# Mutating an antibody Fv against DNA polymerase III subunit alpha

The target was a segment of DNA polymerase III subunit alpha, the catalytic subunit of the enzyme that copies bacterial chromosomes. The site in question was a patch of beta strands, bordered by a short helix near the N-terminus and by neighboring loops.

Target sequence: MASDLMLHEGKMVRIVADFIADKPVRTKRGDYMKFGTFLDVEGSFIDTVHFPPSLKQYPLNTAGIYLIEGKVVLDFGCPSIEVSWIGRMPLKPDPRSE

The binder was an antibody Fv of 232 residues, made of a heavy and a light variable domain.

Starting design: VH: QVQLVQSGAEVKKPGSSVKVSCKASGGDFEIYYYSWVRQAPGQGLEWMGRIIPLVDKINYAQKFQGRVTITADKSTSTAYMELSSLRSEDTAVYYCARQIDNLLELRLYLAMAVWGQGTAVTVSS VL: DIQMTQSPSSLSASVGDRVTITCRASQSIDDELSWYQQKPGKAPKLLIYAASTLQSGVPSRFSGSGSGTDFTLTITSLQPEDFATYYCQQYDSTSDTFGQGTKVEIK

Co-folded model of the target and the binder:
């Protein structure tokens, strides 16, 4: 889960998480990017980085549960996911649960 | 105990389309990636694309972009690959394969652990 | 747009031989590489993923090594059932590429 992200620096990962918040930031070139905050199934926080190309293709504006794919990066010893693909999951109970 | 069962062999004319089905048994269809791989007679393996049925995530090999359409029907646990504008060089065995990882796996390993039996498609006039 | 180059394209070997097959990527793929075995008329069978992780049920005489651009599949004592064609496959989040294959034949 989120605690295991540090073990995977530089690797592509996939995780399902609940969207909590975002922080838009302007780049040096004047484009927008976002930092995202998500909550995994075990209640741990996951940080994401959405650079302008990714943010344009996959806007992050809507509440919900997401499938997140990207490369794990460390910033000041803290792991985050540099997002390469993100999509909102259907609004229904986990299909693997009763 | 998962099995992938593909539709039967097809003979097609140039310029037409073929749609191959791949029915998954064993449950959890929606949470895996499924790939399509083809193999022309006497040739190597060629990846065509993949889908994860639960979300709208589809990737196509650049060679087939514009000619291939990969879909999934979650209600029947069936993946589909449709190839249009067929040519004689599209004569091949078409395989579906399920990736090793699912939504519960953190690392994204896209190795193909489970394979269908293959569908022979012959394109001839 | 990653190219995968296998060598050799074919080889002849005897039962008991040590066989080595190499795969080279046109750019670094870290450990995102798998190996498959295919016999005539059959679907491929996964042997190794993550460059070196042996798939469940695969005999321990098979091993994989390498990272970055250069990868190796080794069979330490070739058995009669190992005569087949072997493929490497790189994978990433958007696309996959197979090597062209290596046919292992009985000498």
């Amino acid at each position: 889960m989120a605690s295991d992200l540090m073990l995977h620096e530089g690797k592509m990962v996939r995780i399902v998480a609940d969207f909590i918040a975002d922080k838009p930031v302007r780049t040096k070139r004047g484009d927008y990017m976002k930092f995202g905050t998500f909550l995994d199934v075990e209640g741990s926080f996951i940080d994401t980085v959405h650079f302008p190309p990714s943010l344009k293709q996959y806007p992050l504006n809507t509440a919900g549960i997401y499938l997140i794919e990207g490369k794990v990066v460390l910033d000041f010893g803290c792991p985050s996911i540099e997002v390469s693909w993100i999509g909102r999951m259907p609004l229904k109970p986990d299909p693997r649960s009763e | 105990q998962v099995q992938l069962v593909q539709s039967g062999a097809e003979v097609k004319k140039p310029g037409s389309s073929v749609k191959v089905s791949c029915k998954a048994s064993g449950g959890d269809f929606e949470i895996y990636y499924y790939s399509w791989v083809r193999q022309a007679p006497g040739q190597g393996l060629e990846w065509m694309g993949r889908i994860i049925p639960l979300v709208d995530k589809i990737n196509y090999a650049q060679k087939f972009q514009g000619r291939v359409t990969i879909t999934a029907d979650k209600s029947t646990s069936t993946a589909y690959m449709e190839l249009s504008s067929l040519r004689s060089e599209d004569t091949a065995v078409y395989y579906c394969a399920r990736q090793i990882d699912n939504l519960l796996e953190l690392r994204l390993y896209l190795a193909m652990a489970v394979w269908g039996q293959g569908t022979a498609v012959t394109v001839s006039s | 747009d990653i190219q995968m180059t296998q060598s050799p394209s074919s080889l002849s070997a005897s039962v008991g031989d040590r066989v080595t097959i190499t795969c080279r990527a046109s750019q670094s793929i870290d450990d995102e590489l798998s190996w498959y075995q295919q016999k005539p008329g059959k679907a491929p069978k996964l042997l190794i993923y993550a460059a070196s992780t042996l798939q469940s049920g695969v005999p321990s005489r098979f091993s994989g090594s390498g990272s970055g651009t250069d990868f190796t599949l080794t069979i330490t004592s070739l058995q009669p059932e190992d005569f087949a064609t072997y493929y490497c496959q790189q994978y990433d989040s958007t696309s996959d590429t197979f090597g062209q294959g290596t046919k292992v034949e009985i000498k």

Antibody residues carry the prefix H: for the heavy chain or L: for the light chain, and target residues have no prefix. Numbering runs sequentially along each chain and follows no antibody convention. Every structure and binding effect described here was predicted by computation, and none is an experimental result.

A script chose the mutations and applied each to the template, meaning the best design up to that point. The first template was the starting design, which the model could not place reliably on the target.

Trial 1. H:Leu108 to Gln, in CDR-H3, was disfavored by the calculation. The mutation replaced a branched hydrocarbon with a polar amide, which is more costly to bury. Neither version had a dependable binding position, so the loss could not be traced to a contact, and leucine stayed.

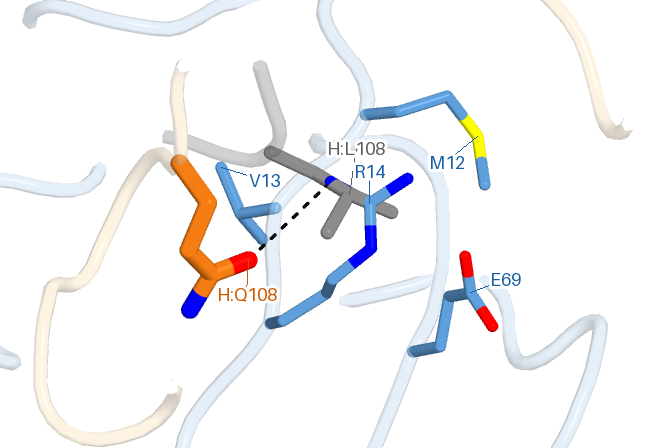
H:Leu108 to Gln near Met12, Val13, Arg14 and Glu69, with the old side chain in gray, the new one in orange and target residues in blue. Dashes in these pictures mark polar contacts in a single prediction; the text counts only contacts that most of the models share.

Trial 2. H:Val55 to Leu, in CDR-H2, was inferior by the score. Leucine is also hydrophobic, but it is longer and branches farther from the backbone. Size or shape may have mattered, although the docking was too uncertain to tell. The template kept valine.

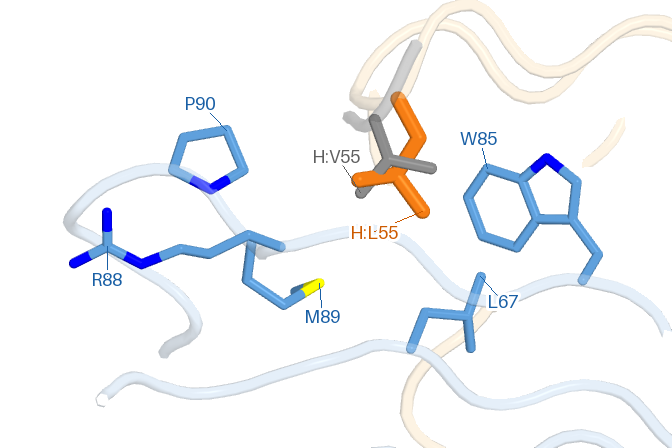
H:Val55 to Leu, shown with Leu67, Trp85, Arg88, Met89 and Pro90.

Trial 3. L:Asp31 to Tyr, in CDR-L1, gave a design predicted to bind more weakly. A small, negatively charged side chain gave way to a large aromatic one. With no trustworthy complex before or after, the lost charge and the added bulk were both possible causes. The mutation was dropped.

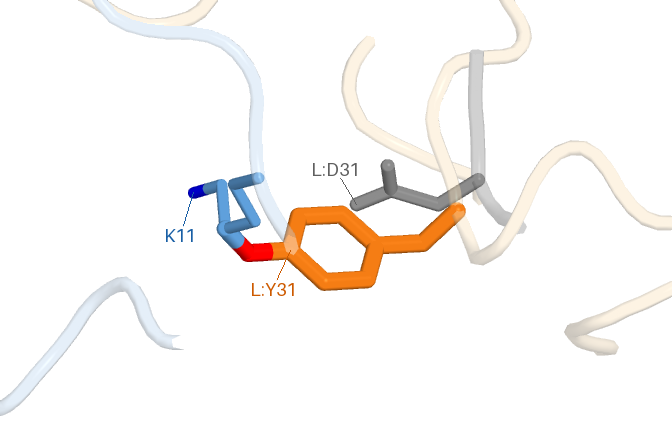
L:Asp31 to Tyr, with the target's Lys11.

Trial 4. H:Tyr33 to Lys, in CDR-H1, was disfavored. Tyrosine offers a flat ring for packing and a hydroxyl for hydrogen bonding, whereas lysine offers a flexible chain with a positive tip. The Fv's placement remained unresolved, leaving no contacts to compare, and tyrosine was retained.

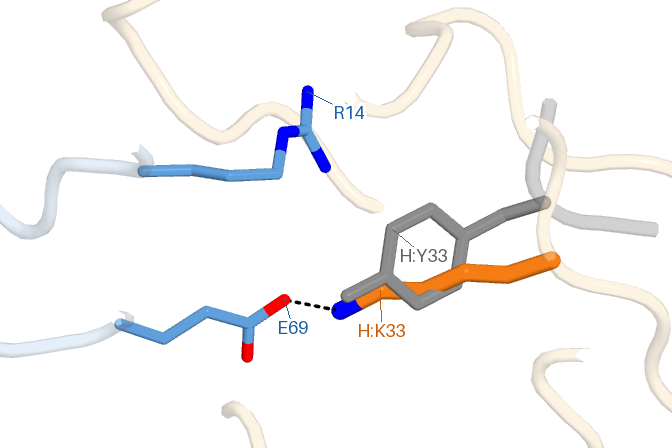
H:Tyr33 to Lys, alongside Arg14 and Glu69.

Trial 5. H:Arg107 to Ile, in CDR-H3, left the score essentially unchanged. Trading a long, charged side chain for a compact, hydrophobic one is a large chemical change, so the tie suggested that this template depended little on the arginine's charge. Neither form docked convincingly, and arginine remained.

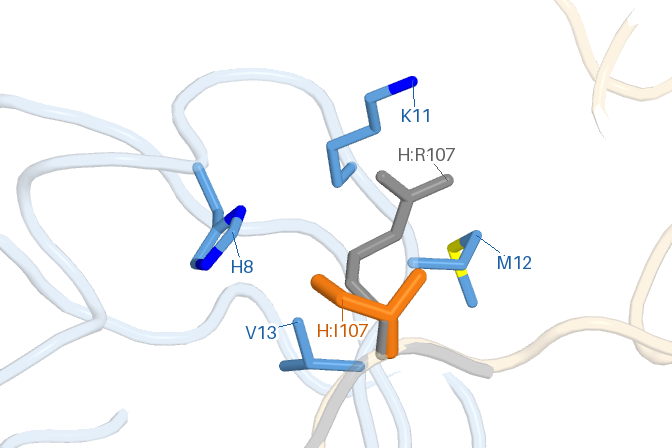
H:Arg107 to Ile, shown with His8, Lys11, Met12 and Val13.

Trial 6. H:Leu106 to Asp, in CDR-H3, was predicted to weaken binding. Aspartate branches much as leucine does, but its carboxylate needs water or polar partners. That would be a liability in nonpolar surroundings, though the uncertain placement could not establish what surrounded it. Leucine was kept.

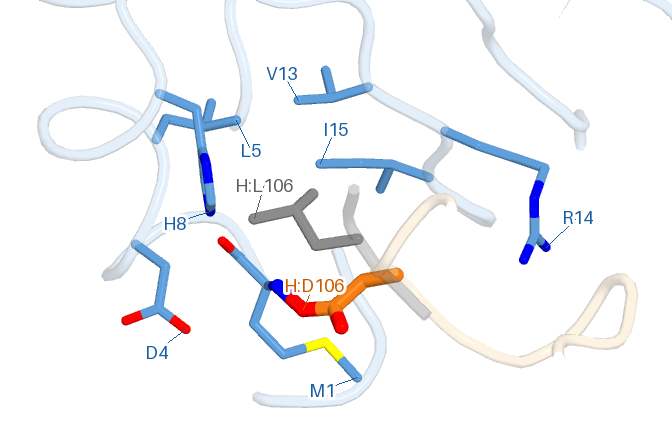
H:Leu106 to Asp among Met1, Asp4, Leu5, His8, Val13, Arg14 and Ile15.

Trial 7. H:Asp56 to Phe, in CDR-H2, proved inferior by the score and was discarded. Aspartate often supports turns by hydrogen bonding to nearby backbone, which a phenyl ring cannot do. An effect on the loop itself was therefore conceivable, but there were no reliable contacts to explain the result.

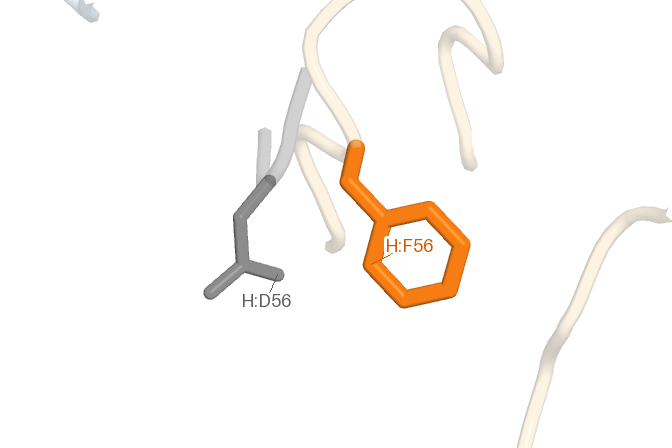
H:Asp56 to Phe, with no target residue close enough to be drawn.

Trial 8. H:Leu108 to Tyr was disfavored by the calculation. The docking again stayed ambiguous. Glutamine and tyrosine differ greatly in size, yet both add a polar group and both fell short of leucine, hinting that this CDR-H3 position suited a purely aliphatic side chain. The template was unchanged.

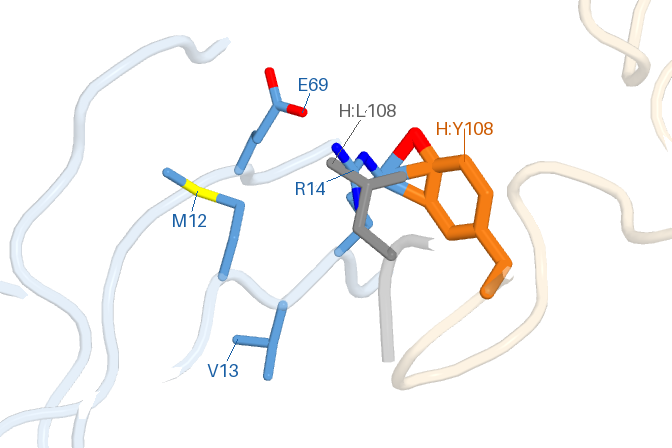
H:Leu108 to Tyr, near Met12, Val13, Arg14 and Glu69.

Trial 9. H:Val55 to Ile was predicted to bind more weakly, again without a credible binding position. Isoleucine preserves valine's branch next to the backbone and adds just one carbon. Since leucine had also lost, extra volume was a likelier explanation than branching pattern. Valine stayed in CDR-H2.

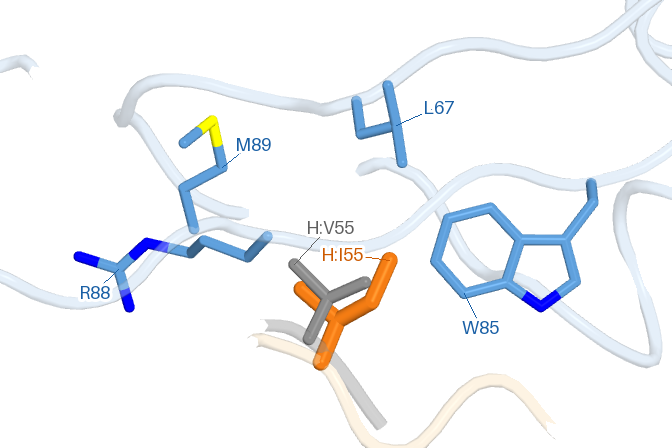
H:Val55 to Ile, shown with Leu67, Trp85, Arg88 and Met89.

Trial 10. L:Asp30 to Gln, in CDR-L1, was inferior by the score. The side chain remained polar but grew longer and lost its negative charge. Neither model settled on the target firmly enough to reveal a partner for that charge. Aspartate was retained.

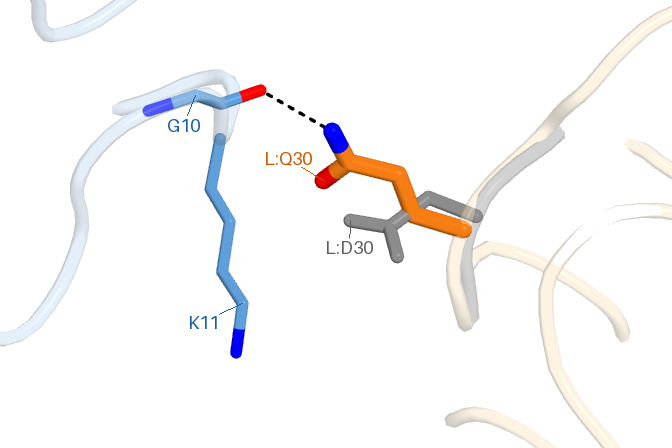
L:Asp30 to Gln, beside Gly10 and Lys11.

Trial 11. H:Leu106 to Glu was disfavored and set aside. Glutamate carries its acid group one carbon farther out than aspartate, giving it more freedom to reach water. The added reach did not make it a match for leucine, and the complex remained too poorly defined to show why.

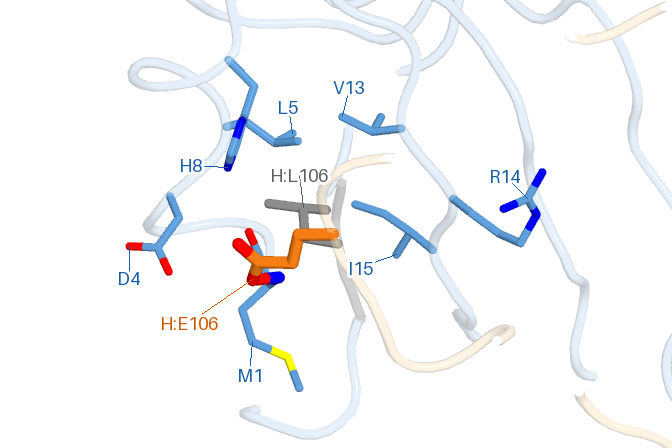
H:Leu106 to Glu among Met1, Asp4, Leu5, His8, Val13, Arg14 and Ile15.

Trial 12. H:Leu106 to Lys lowered the predicted affinity, so leucine stayed. A positive side chain had now lost where both negative ones had. No dependable contacts were available, but the pattern suggested that this CDR-H3 position needed hydrophobic character, and that charge of either sign was a poor substitute.

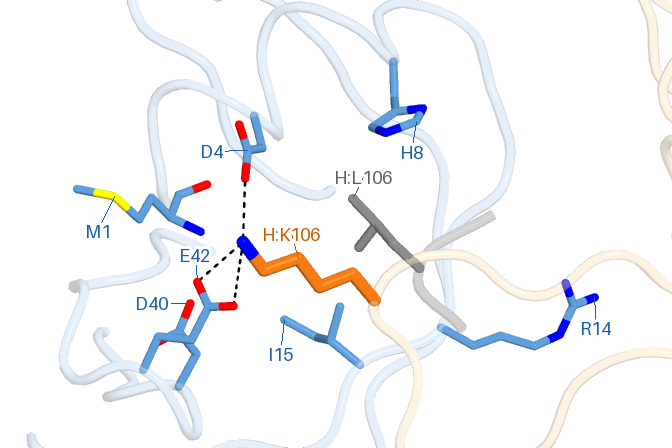
H:Leu106 to Lys, shown with Met1, Asp4, His8, Arg14, Ile15, Asp40 and Glu42.

Trial 13. H:Lys57 to Leu, in CDR-H2, was inferior by the score. Leucine preserved some hydrocarbon surface but gave up lysine's length and its charged, hydrogen-bonding amine. With both placements in doubt, the cause could not be identified. The template kept lysine.

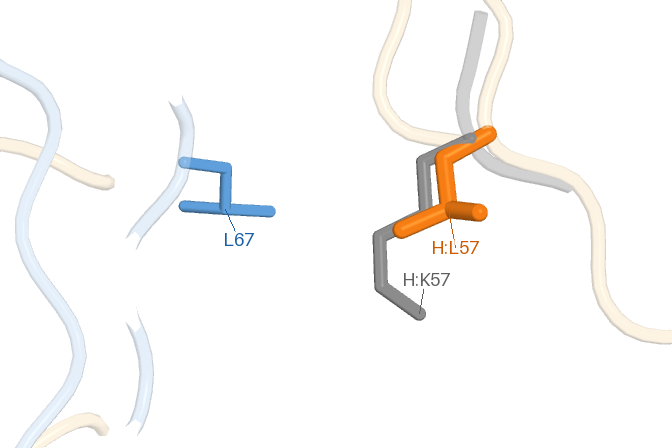
H:Lys57 to Leu near Leu67, with the old binder laid onto the new pose.

Trial 14. L:Asp30 to Thr was disfavored by the calculation and not carried forward. Threonine is short and glutamine long, but both are neutral, so the lost negative charge was a plausible common cause. This was an inference from chemistry alone, as the Fv still had no settled position.

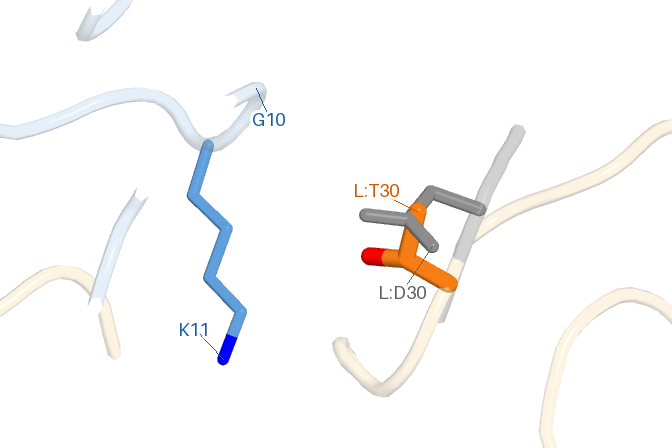
L:Asp30 to Thr, beside Gly10 and Lys11.

Trial 15. H:Leu110 to Asn, in CDR-H3, was favored by the calculation and became the new template. The complex was now defined well enough to read its contacts, yet H:Asn110 made no persistent contact with the target. The benefit was therefore probably indirect. A smaller, polar residue may have helped the long loop adopt a suitable shape, but the contacts did not explain the gain.

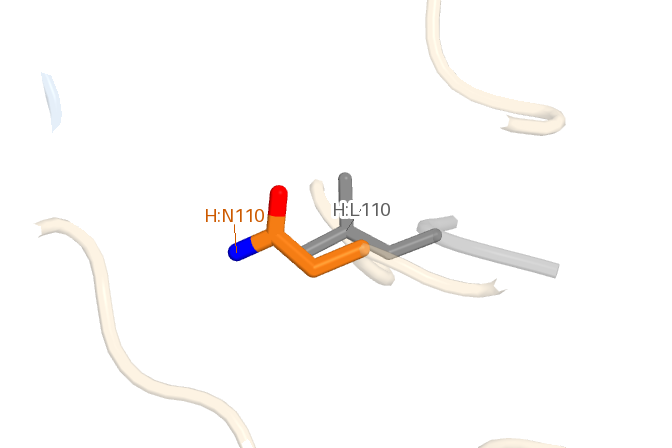
H:Leu110 to Asn, with no target residue near enough to be drawn.

Trial 16. H:Asp28 to Ser, in CDR-H1, was superior by the score and joined H:Asn110 in the template. Neither the aspartate nor the serine engaged the target consistently, so again the contacts offered no explanation. Removing a negative charge close to H:Glu30 might have eased local repulsion or altered the loop's preferred conformation.

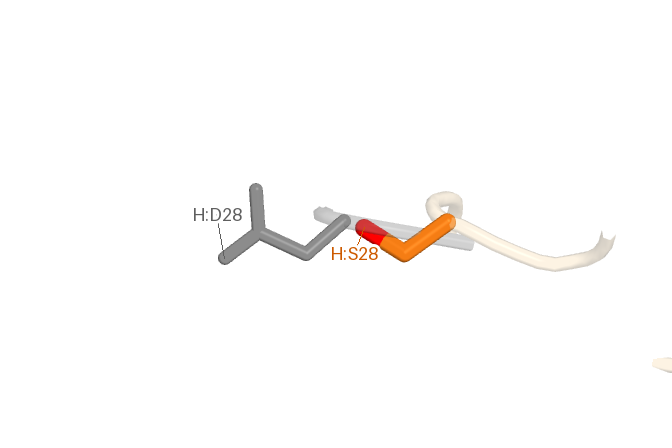
H:Asp28 to Ser, with no target residue within drawing range.

Trial 17. H:Leu104 to Gly, in CDR-H3, was predicted to bind much more tightly and was carried forward. The leucine had made no lasting target contact, and the glycine only grazed Met1, but the Fv shifted on the target. In CDR-H1, H:Glu30 came to rest against Pro90, while H:Ile31 gained a backbone hydrogen bond to Arg14 and nonpolar contact with Leu67. In exchange, H:Leu54 lost its contact with Met89, and H:Asp101 lost both its salt bridge and its packing with Arg14. Glycine has no side chain and allows backbone angles that leucine does not, so it plausibly let CDR-H3 bend in a way that seated the whole Fv better.

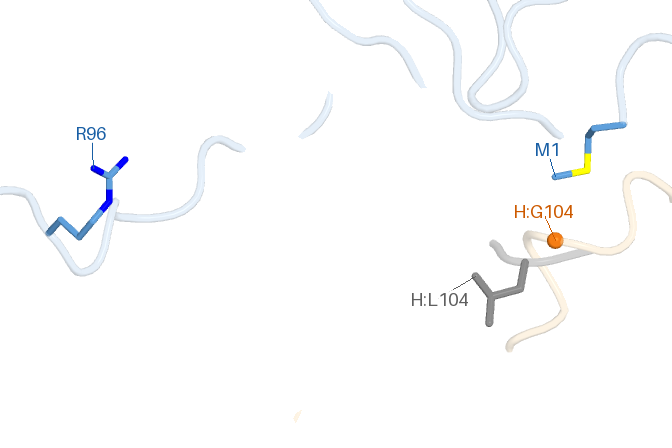
H:Leu104 to Gly, shown with Met1 and Arg96.

Trial 18. H:Tyr33 to Lys, this time on the template carrying H:Ser28, H:Gly104 and H:Asn110, was disfavored by the calculation. The tyrosine had hydrogen bonded to Glu69 and Trp85 and lain against Glu69. Lysine replaced these interactions with a salt bridge to Glu69, and H:Leu54 also lost its packing against Trp85. The charge pair apparently could not compensate for a rigid ring that linked both target residues and may have helped position CDR-H2. Tyrosine stayed, as it had in trial 4.

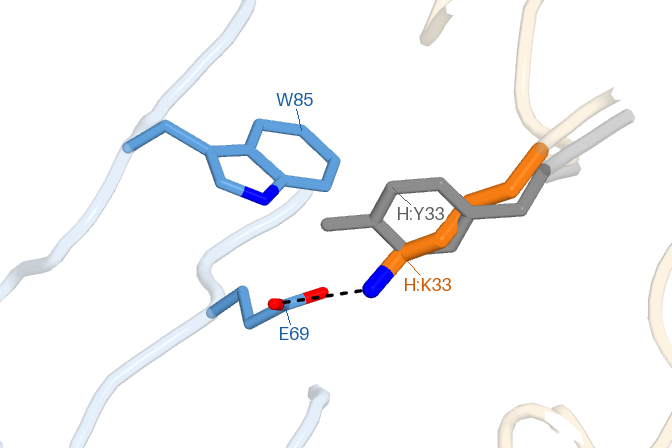
H:Tyr33 to Lys, alongside Glu69 and Trp85.

The best design overall was the one from trial 17, combining H:Asp28 to Ser, H:Leu104 to Gly and H:Leu110 to Asn. It was far superior to the starting design by the score, and its interface was modelled with confidence.

Final design: VH: QVQLVQSGAEVKKPGSSVKVSCKASGGSFEIYYYSWVRQAPGQGLEWMGRIIPLVDKINYAQKFQGRVTITADKSTSTAYMELSSLRSEDTAVYYCARQIDNLGELRLYNAMAVWGQGTAVTVSS VL: DIQMTQSPSSLSASVGDRVTITCRASQSIDDELSWYQQKPGKAPKLLIYAASTLQSGVPSRFSGSGSGTDFTLTITSLQPEDFATYYCQQYDSTSDTFGQGTKVEIK

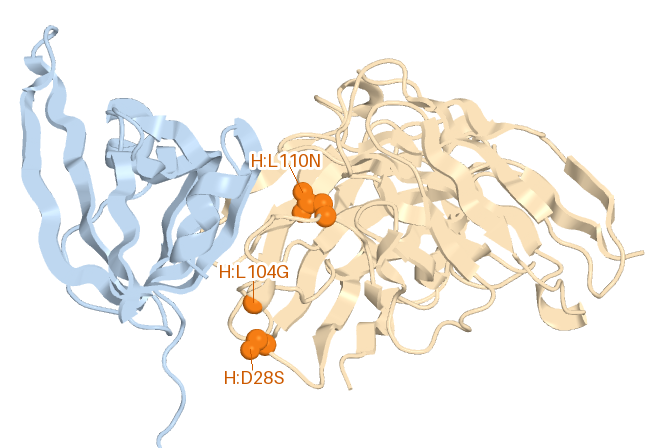
The whole final complex, with the target in pale blue, the binder in pale orange and the side chains that differ from the start as orange spheres.

The final model suggested what this target wants, with the caveat that most substitutions were tested before the Fv had a reliable position. The predictions favored a CDR-H3 lying along the target's Met12 to Val16 strand, with backbone hydrogen bonds from H:Leu106 to Arg14 and from H:Leu108 to Met12. H:Leu106 nestled among Met1, Asp4, Leu5, His8, Val13 and Ile15, a largely hydrophobic setting consistent with the losses for Asp, Glu and Lys. H:Leu108 covered Met12, Val13, Arg14 and Glu69, and was preferred to Gln and Tyr. H:Leu103 rested on Arg14 and Val16, and H:Gln99 hydrogen bonded to Arg14. H:Arg107 lay against His8 and Lys11, although Ile had done about as well in the starting design.

Around Leu67 and Trp85, the predictions favored aliphatic packing with polar anchors. H:Ile31 contacted Leu67, Met89 and Pro90, and H:Ile52, H:Leu54, H:Val55 and H:Lys57 gathered around Trp85. H:Val55, which also touched Tyr58, was preferred to larger aliphatic residues. H:Lys57 formed a hydrogen bond to Ser84 that a leucine side chain could not supply, and H:Tyr33 connected Glu69 with Trp85. On the light chain, L:Ser93 touched Met12, and a salt bridge between L:Asp30 and Lys11 offered a likely reason to keep an acid there.

Overall, the predictions favored preserving these contact residues and placing small or polar ones at H:28, H:104 and H:110, which had little or no direct contact with the target. They argued against charge at H:106, polar side chains at H:108, extra bulk at H:55, lysine at H:33, leucine at H:57, neutral replacements at L:30, and aromatic rings in place of H:Asp56 or L:Asp31.